# Fitting a minibinder to ribosomal protein bS6

Small ribosomal subunit protein bS6 poses a problem of mixed chemistry. The site spans strands, loops and helices, where exposed hydrophobic side chains lie among charges and backbone groups, and a binder has to cover the former without stranding the latter.

Target: MNNYELMVIYTPILSNDEFKAATKNLKKFITDNGGEIVGDNPWGLKSFAYPIDKKTTGLYYVLEFKAAPSFNSKLQIQMSRDESIMRTLLTALDKHAVAYNARKRNGESTNVKSNSLTENTEA

Starting 65-residue minibinder: GYLEKALALAEKIREKVKKEKSMFISEEVARLFREFRRAMAIAIEENPSYEKYYAESPELFFPNQ

Predicted starting complex, target first:
């Protein structure tokens, strides 16, 4: 079992309900295939530094999970079937990145506000 | 140090991602991103004030707004 971080950018035309459904389906696919969800961060609508598919914004979803390395190709095939996804980045995490993510989860007091700044609050 | 390494990796990733046309970011970029995440995490462990530089990473990977 390795630690992975998946960043998915969905088309900004999804409604809030469609975005929630898409991310729920993605998590279910991972768990149905023996993966373990460690945490997720629906960052929501964000501006791009440059256009992607002629859009200047996208809906960001960041997901940390544990899975066997053999699952990665199956996950990418599954995501290729979702036409609402514009970009994906699947990255293996080392222990330092995992520890950082865990500290952010434990110290995060809100889901959207100053989640990237100082983390001097307790969860 | 690790902050300088992380910032250099972030710039390299940004330039490569800007050229990507595929839904799936290349394995090369994914490896650079793993190294960026590691270097940035270590830099913050050494000096928590460096987290502000993580918020300044490319918006495609690390939107801070």
């Amino acid at each position: 079992m390795n630690n992975y971080e998946l960043m998915v950018i969905y088309t900004p035309i999804l409604s809030n309900d469609e975005f929630k459904a898409a991310t729920k389906n993605l998590k279910k696919f991972i768990t149905d295939n023996g993966g373990e969800i460690v945490g997720d961060n629906p960052w929501g609508l964000k501006s791009f530094a440059y256009p992607i598919d002629k859009k200047t914004t996208g809906l960001y979803y960041v997901l940390e999970f544990k899975a066997a390395p053999s699952f990665n190709s199956k996950l990418q095939i599954q995501m290729s079937r979702d036409e609402s996804i514009m970009r994906t980045l699947l990255t293996a995490l080392d222990k330092h990145a995992v520890a950082y993510n865990a500290r952010k989860r434990n110290g995060e007091s809100t889901n959207v506000k100053s989640n990237s700044l100082t983390e001097n609050t307790e969860a | 140090g690790y902050l300088e390494k992380a910032l250099a990796l972030a710039e390299k990733i940004r330039e490569k991602v800007k050229k990507e046309k595929s839904m799936f970011i290349s394995e090369e970029v994914a490896r650079l991103f793993r190294e960026f995440r590691r270097a940035m995490a270590i830099a913050i462990e050494e000096n928590p004030s460096y987290e502000k530089y993580y918020a300044e990473s490319p918006e495609l990977f690390f939107p801070n707004q």

All structures and outcomes here were computed, not measured. In each round, a script applied substitutions to the working design, the best binder so far.

## Round 1: I25W/F33V/R37V/E59I

Binder I25 and F33 rested on target L89, R37 formed a salt bridge with target E5, and E59 had no steady partner. Versus the starting design, the variant was predicted to bind worse. W25 lacked I25's backbone hydrogen bond to target T88, V33 lost target T91, and V37 lost the salt bridge; any of these could have contributed.

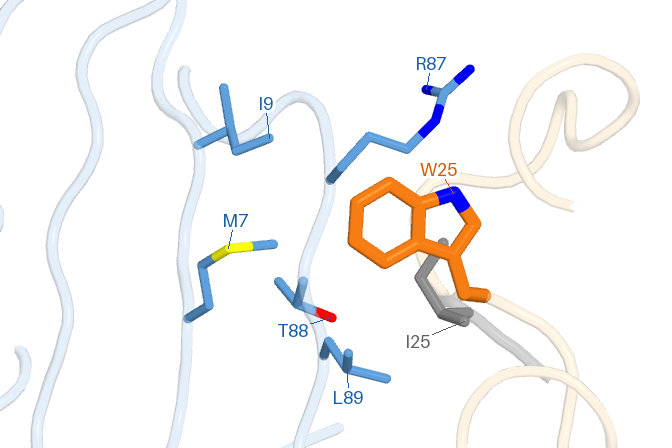
I25W with target M7, R87, T88 and L89, the old side chain gray, the new orange and the target blue. The close-ups each come from a single predicted structure, whose polar contacts are dashed; only those that persist from model to model count as bonds in the text.

## Round 2: M23K/F62P

In the binder's loops, M23 lay against target M79, S80 and I85, while F62 grazed target M7. The computed verdict was beneficial, and both substitutions were kept. K23 hydrogen-bonded to the target backbone at M79 and D82, P62 met target Y50, and binder F61 gained a backbone bond to target Y60. Lysine may suit exposed carbonyls at a helix end, and proline may have stiffened its loop.

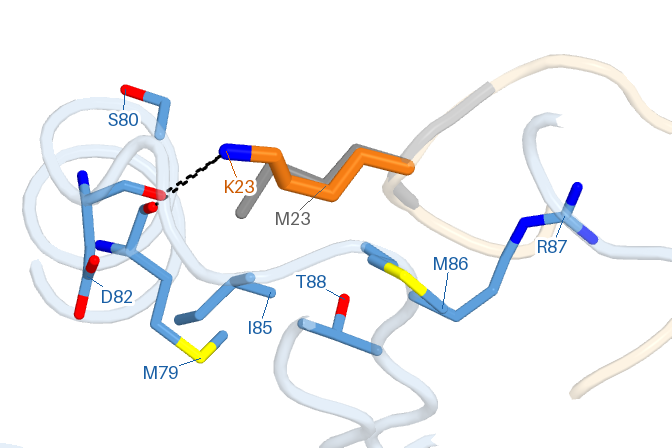
M23K with target M79, S80, D82 and I85.

## Round 3: V17I/K23G/I42V/E56F

Binder K23 held those backbone bonds, V17 brushed target Y50, I42 touched target H96, and E56 was free. These substitutions left a much weaker predicted binder. No reliable pose emerged; glycine may have loosened the loop pairing with target T88.

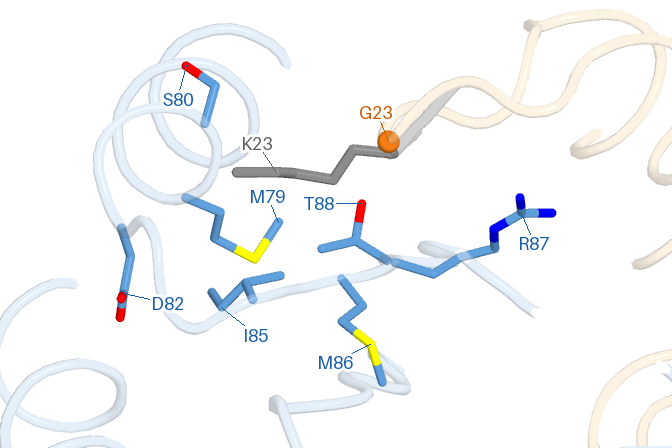
K23G with target M79, D82 and T88.

## Round 4: R37E/F61I/P62G/P63Q

Binder R37 paired with target E5, F61 covered the target sheet around M7 and L89, and the prolines touched target Y50 and K46. Predicted affinity was sharply reduced. The binder could not be placed confidently, but repulsion from target E5 and a floppier tail are plausible causes.

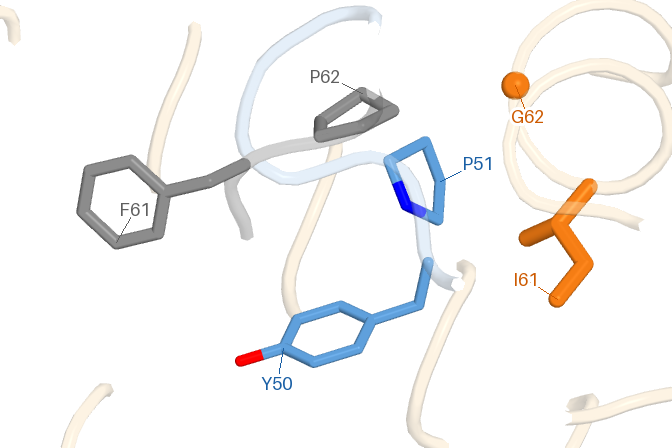
F61I/P62G with target Y50 and P51, the old binder overlaid on the new pose.

## Round 5: K23T/F24M/E56S/P63I

Beside binder K23, F24 covered target Q76, M79, S80 and T88; P63 touched target K46, and E56 nothing steadily. In the model, the change appeared neutral and was not kept. The pose shifted and M24 retained only target Q76, but T23 preserved the backbone pairing with target T88, suggesting that lysine's side-chain bonds were dispensable.

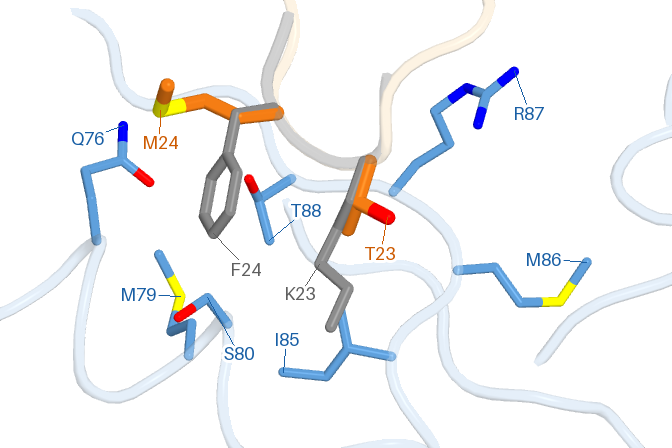
K23T/F24M with target Q76, I85 and T88.

## Round 6: E20R/S22A/F33V/L60K

The backbones of binder E20 and S22 bonded to target R87, while F33 and L60 shared target L89. Against the working design, modelled binding was worse. Those bonds survived, but V33 lost target M7, K60 moved to target M7 and W43, and R37 lost target A97 and N101. Thinner hydrophobic cover of the sheet may explain it.

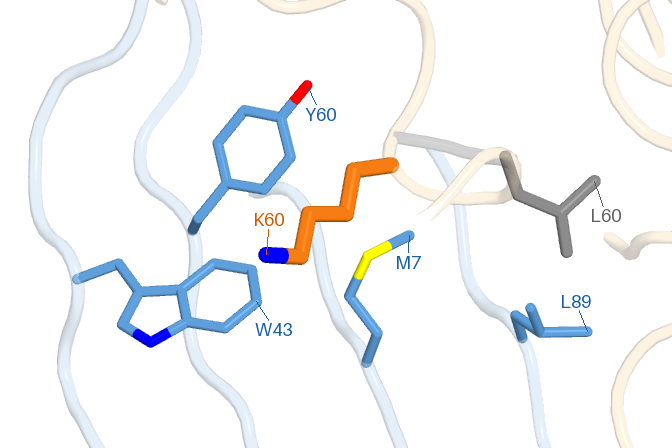
L60K with target M7, W43 and L89.

## Round 7: S57P/L60I

Binder S57 had no steady contact, and L60 leaned on target L89. The predicted effect was inconsequential, so the working design stood. P57 reached target M7 and W43 while I60 let go, perhaps an even trade.

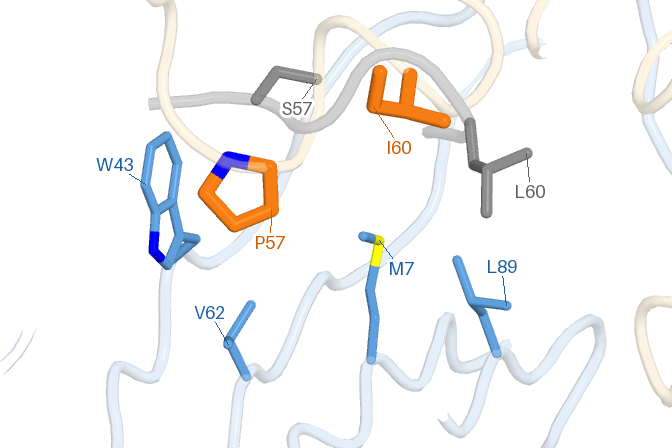
S57P/L60I with target M7, W43 and L89.

## Round 8: F24I/R38Q/E45R/P63A

Binder F24 lay on the target helix around M79, while R38, E45 and P63 engaged target D94, H96 and K46 respectively. The result was an about equally good predicted binder, and was not adopted. Q38 still hydrogen-bonded to target D94, I24 covered less, and R45 disengaged, suggesting some tolerance at these positions.

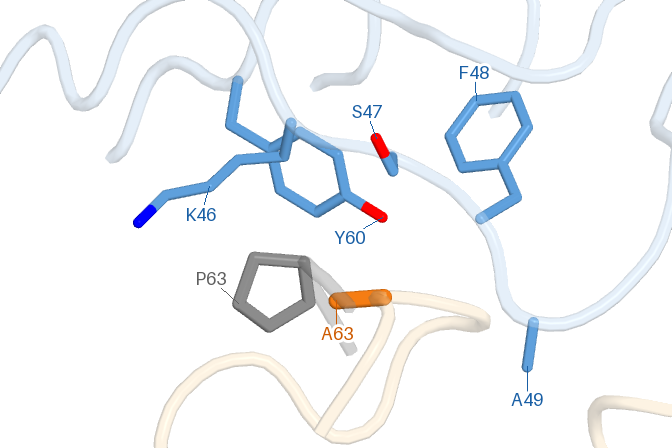
P63A with target K46, S47, F48 and A49.

## Round 9: F33Y/E46L/S57P/P58A

Binder F33 sat on target M7, L89 and T91, and P58 on target W43; E46 and S57 were unengaged. Computed affinity improved, and all four substitutions were carried forward. In a shifted pose, Y33 kept target L89 and T91, P57 took target M7 and W43, A58 reached target K46 and Y60, and L46 stayed free. The loop may have fitted better, although S57P had brought no gain alongside L60I.

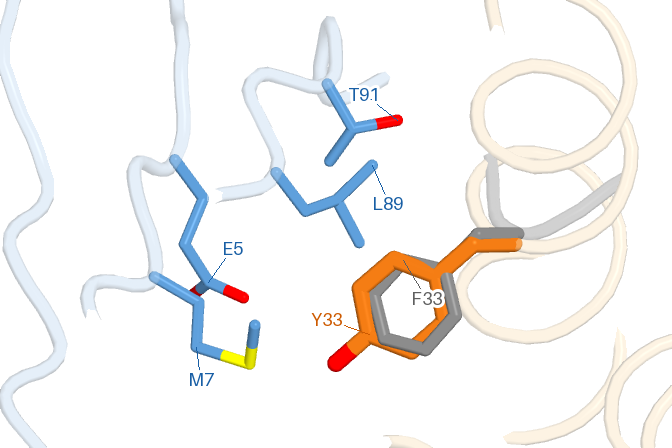
F33Y with target E5, M7, L89 and T91.

## Round 10: K23G/A30L/A58Q/P62F

Binder K23, A30 and P62 made backbone bonds to target T88, T91 and R87 respectively, and A58 touched target K46 and Y60. The set appeared to compromise predicted binding severely. The binder docked differently, with G23 displaced toward target Y50 and F62 against target W43. Both loops may have lost their shape.

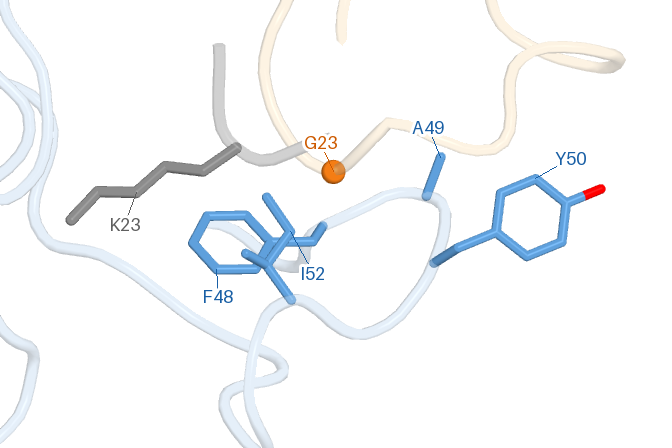
K23G with target F48, Y50 and I52, the old binder overlaid on the new pose.

## Round 11: K23G/I44M/L46G/E56F

Binder K23 gripped the target backbone, I44 touched target Y100, E56 touched target W43, and L46 was free. Compared with the working design, this variant was expected to bind far worse. It had no trustworthy pose. Glycine's flexibility was again a suspect, though K23G was never tested alone.

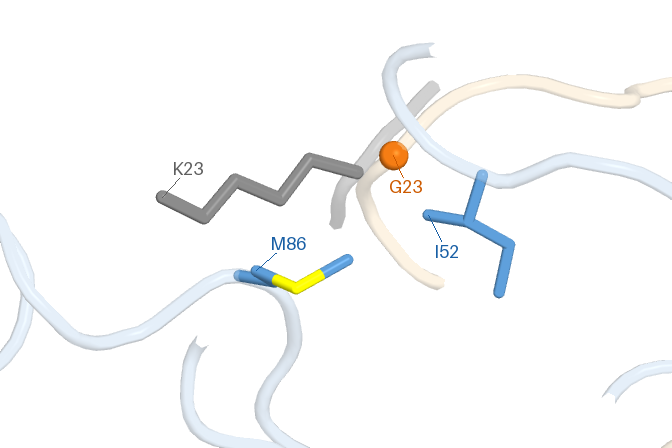
K23G with target I52 and M86, the old binder overlaid on the new pose.

## Round 12: Y33L/I44L/A58M/P62F

Binder Y33 covered target L89 and T91, while I44, A58 and P62 met target Y100, Y60 and F48 respectively. The computed verdict was strongly detrimental. The pose shifted, L33 lost target L89, and I25 lost its backbone pairing with target T88. F62 found hydrophobic partners, but its bulk may have displaced the binder.

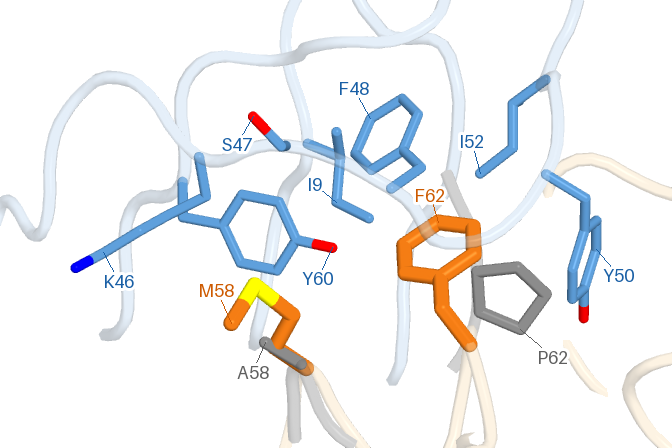
A58M/P62F with target I9, F48 and Y60, the old binder overlaid on the new pose.

## Round 13: A30F/R37A/I42M/Y54F

Binder A30 bonded to target T91 and R37 to target E5 and N101; I42 and Y54 rested on target H96 and Y100. The substitutions left a far weaker binder in the prediction. Without a dependable pose, crowding at binder position 30 and the missing salt bridge remain guesses.

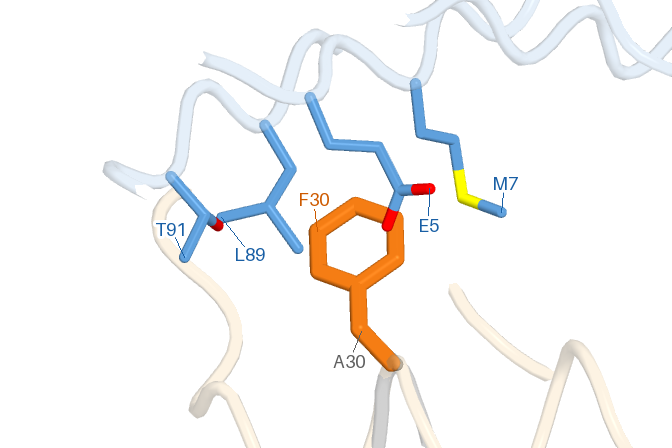
A30F with target L89 and T91, the old binder overlaid on the new pose.

## Round 14: S22G/A30S/F36Y/L60I

In the binder's second helix, A30 bonded through its backbone to target T91 and F36 was free; S22 and L60 skimmed target R87 and F48. Predicted affinity improved, and this became the working design. S30 hydrogen-bonded to the backbone of target L90, and K23 added target S80, while the other new residues made little contact. A small hydroxyl plausibly suits this strand, though its contribution was not isolated.

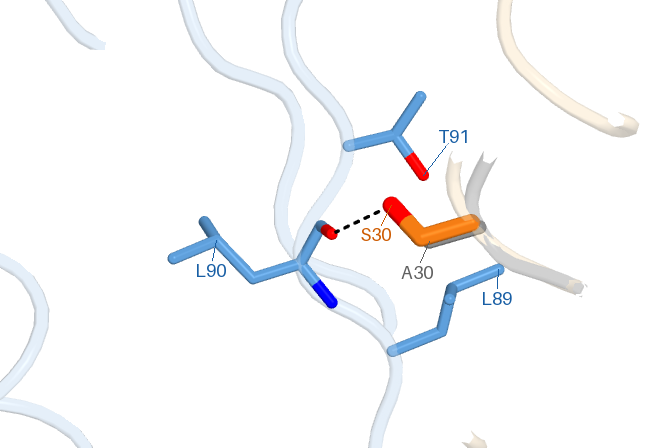
A30S with target L89, L90 and T91.

## Round 15: E51F/A58M/E59W/P62F

Binder E51 hydrogen-bonded to target Y100 and paired with target K104; A58 touched target K46 and Y60, and E59 and P62 lay by target F48. Modelled binding appeared badly compromised. F51 lost both polar links, the pose shifted, and binder S30 and F61 lost their bonds to target L90 and Y60. Broader packing by F62 apparently could not compensate.

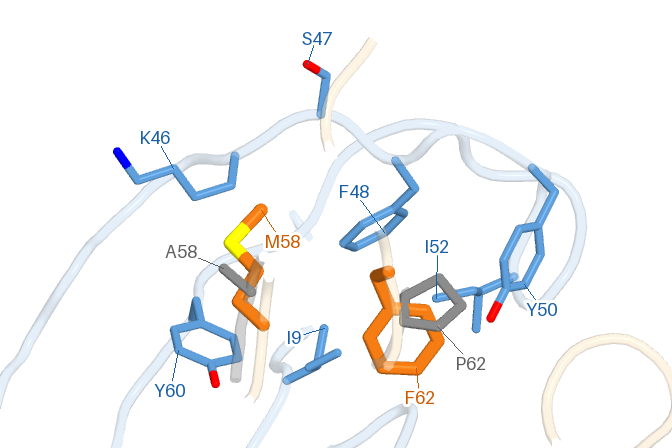
A58M/P62F with target F48, Y50 and Y60, the old binder overlaid on the new pose.

## Round 16: K18E/E56A

Binder K18, in the first helix, touched target I52, and E56 grazed target W43. The variant was predicted to bind about as well as the working design, which was retained. E18 only brushed target Y50 while A56 settled on target W43, suggesting peripheral positions.

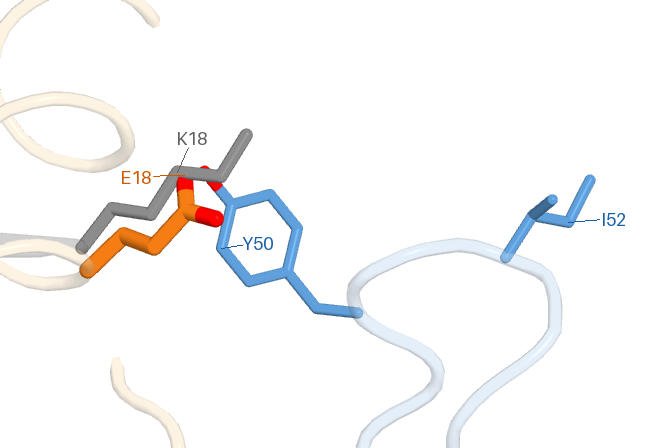
K18E with target Y50 and I52.

## Round 17: K23M/Y33F/E59S/P62F

Binder K23 bonded to target M79, S80 and D82, Y33 covered target L89 and T91, and E59 and P62 adjoined target F48. The predicted effect was strongly detrimental. F33 kept the same partners, but M23 lost lysine's side-chain bonds, and the tail lost backbone bonds to target Y60 and R87. Undoing M23K/F62P was the likeliest cause.

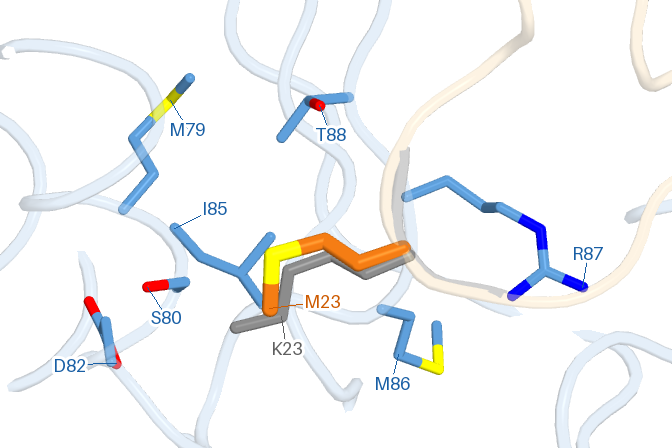
K23M with target M79, S80 and D82.

## The design carrying S22G/M23K/A30S/F33Y/F36Y/E46L/S57P/P58A/L60I/F62P

The best design combined rounds 2, 9 and 14. It was predicted to bind far better than the start, with a confidently modelled interface.

Final sequence: GYLEKALALAEKIREKVKKEKGKFISEEVSRLYREYRRAMAIAIELNPSYEKYYAEPAEIFPPNQ

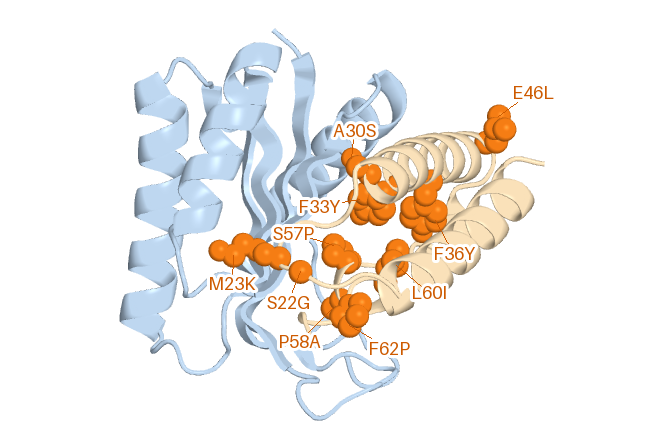
The final complex, target pale blue and binder pale orange, with side chains that differ from the start as orange spheres.

## What bS6 wants from a binder

The predictions favored backbone pairing from binder positions 23 and 25 to target T88, with lysine at 23, although threonine was tolerated. Over the sheet, they favored a small residue such as serine at binder position 30, aromatic rings at 33 and 61 against target L89, and proline at 62. Around that patch, the best design kept binder R37 paired with target E5 and binder E51 with target K104, while I44 and Y54 covered target Y100. Binder positions 18, 24, 38 and 45 were more forgiving.

Because substitutions came in groups, the warnings are inferences. The predictions disfavored every variant with glycine at binder position 23, a bulky residue at 30, an aliphatic one at 33, or a replacement for R37 or P62. Extra hydrophobic contact seemed a poor exchange for lost backbone hydrogen bonds.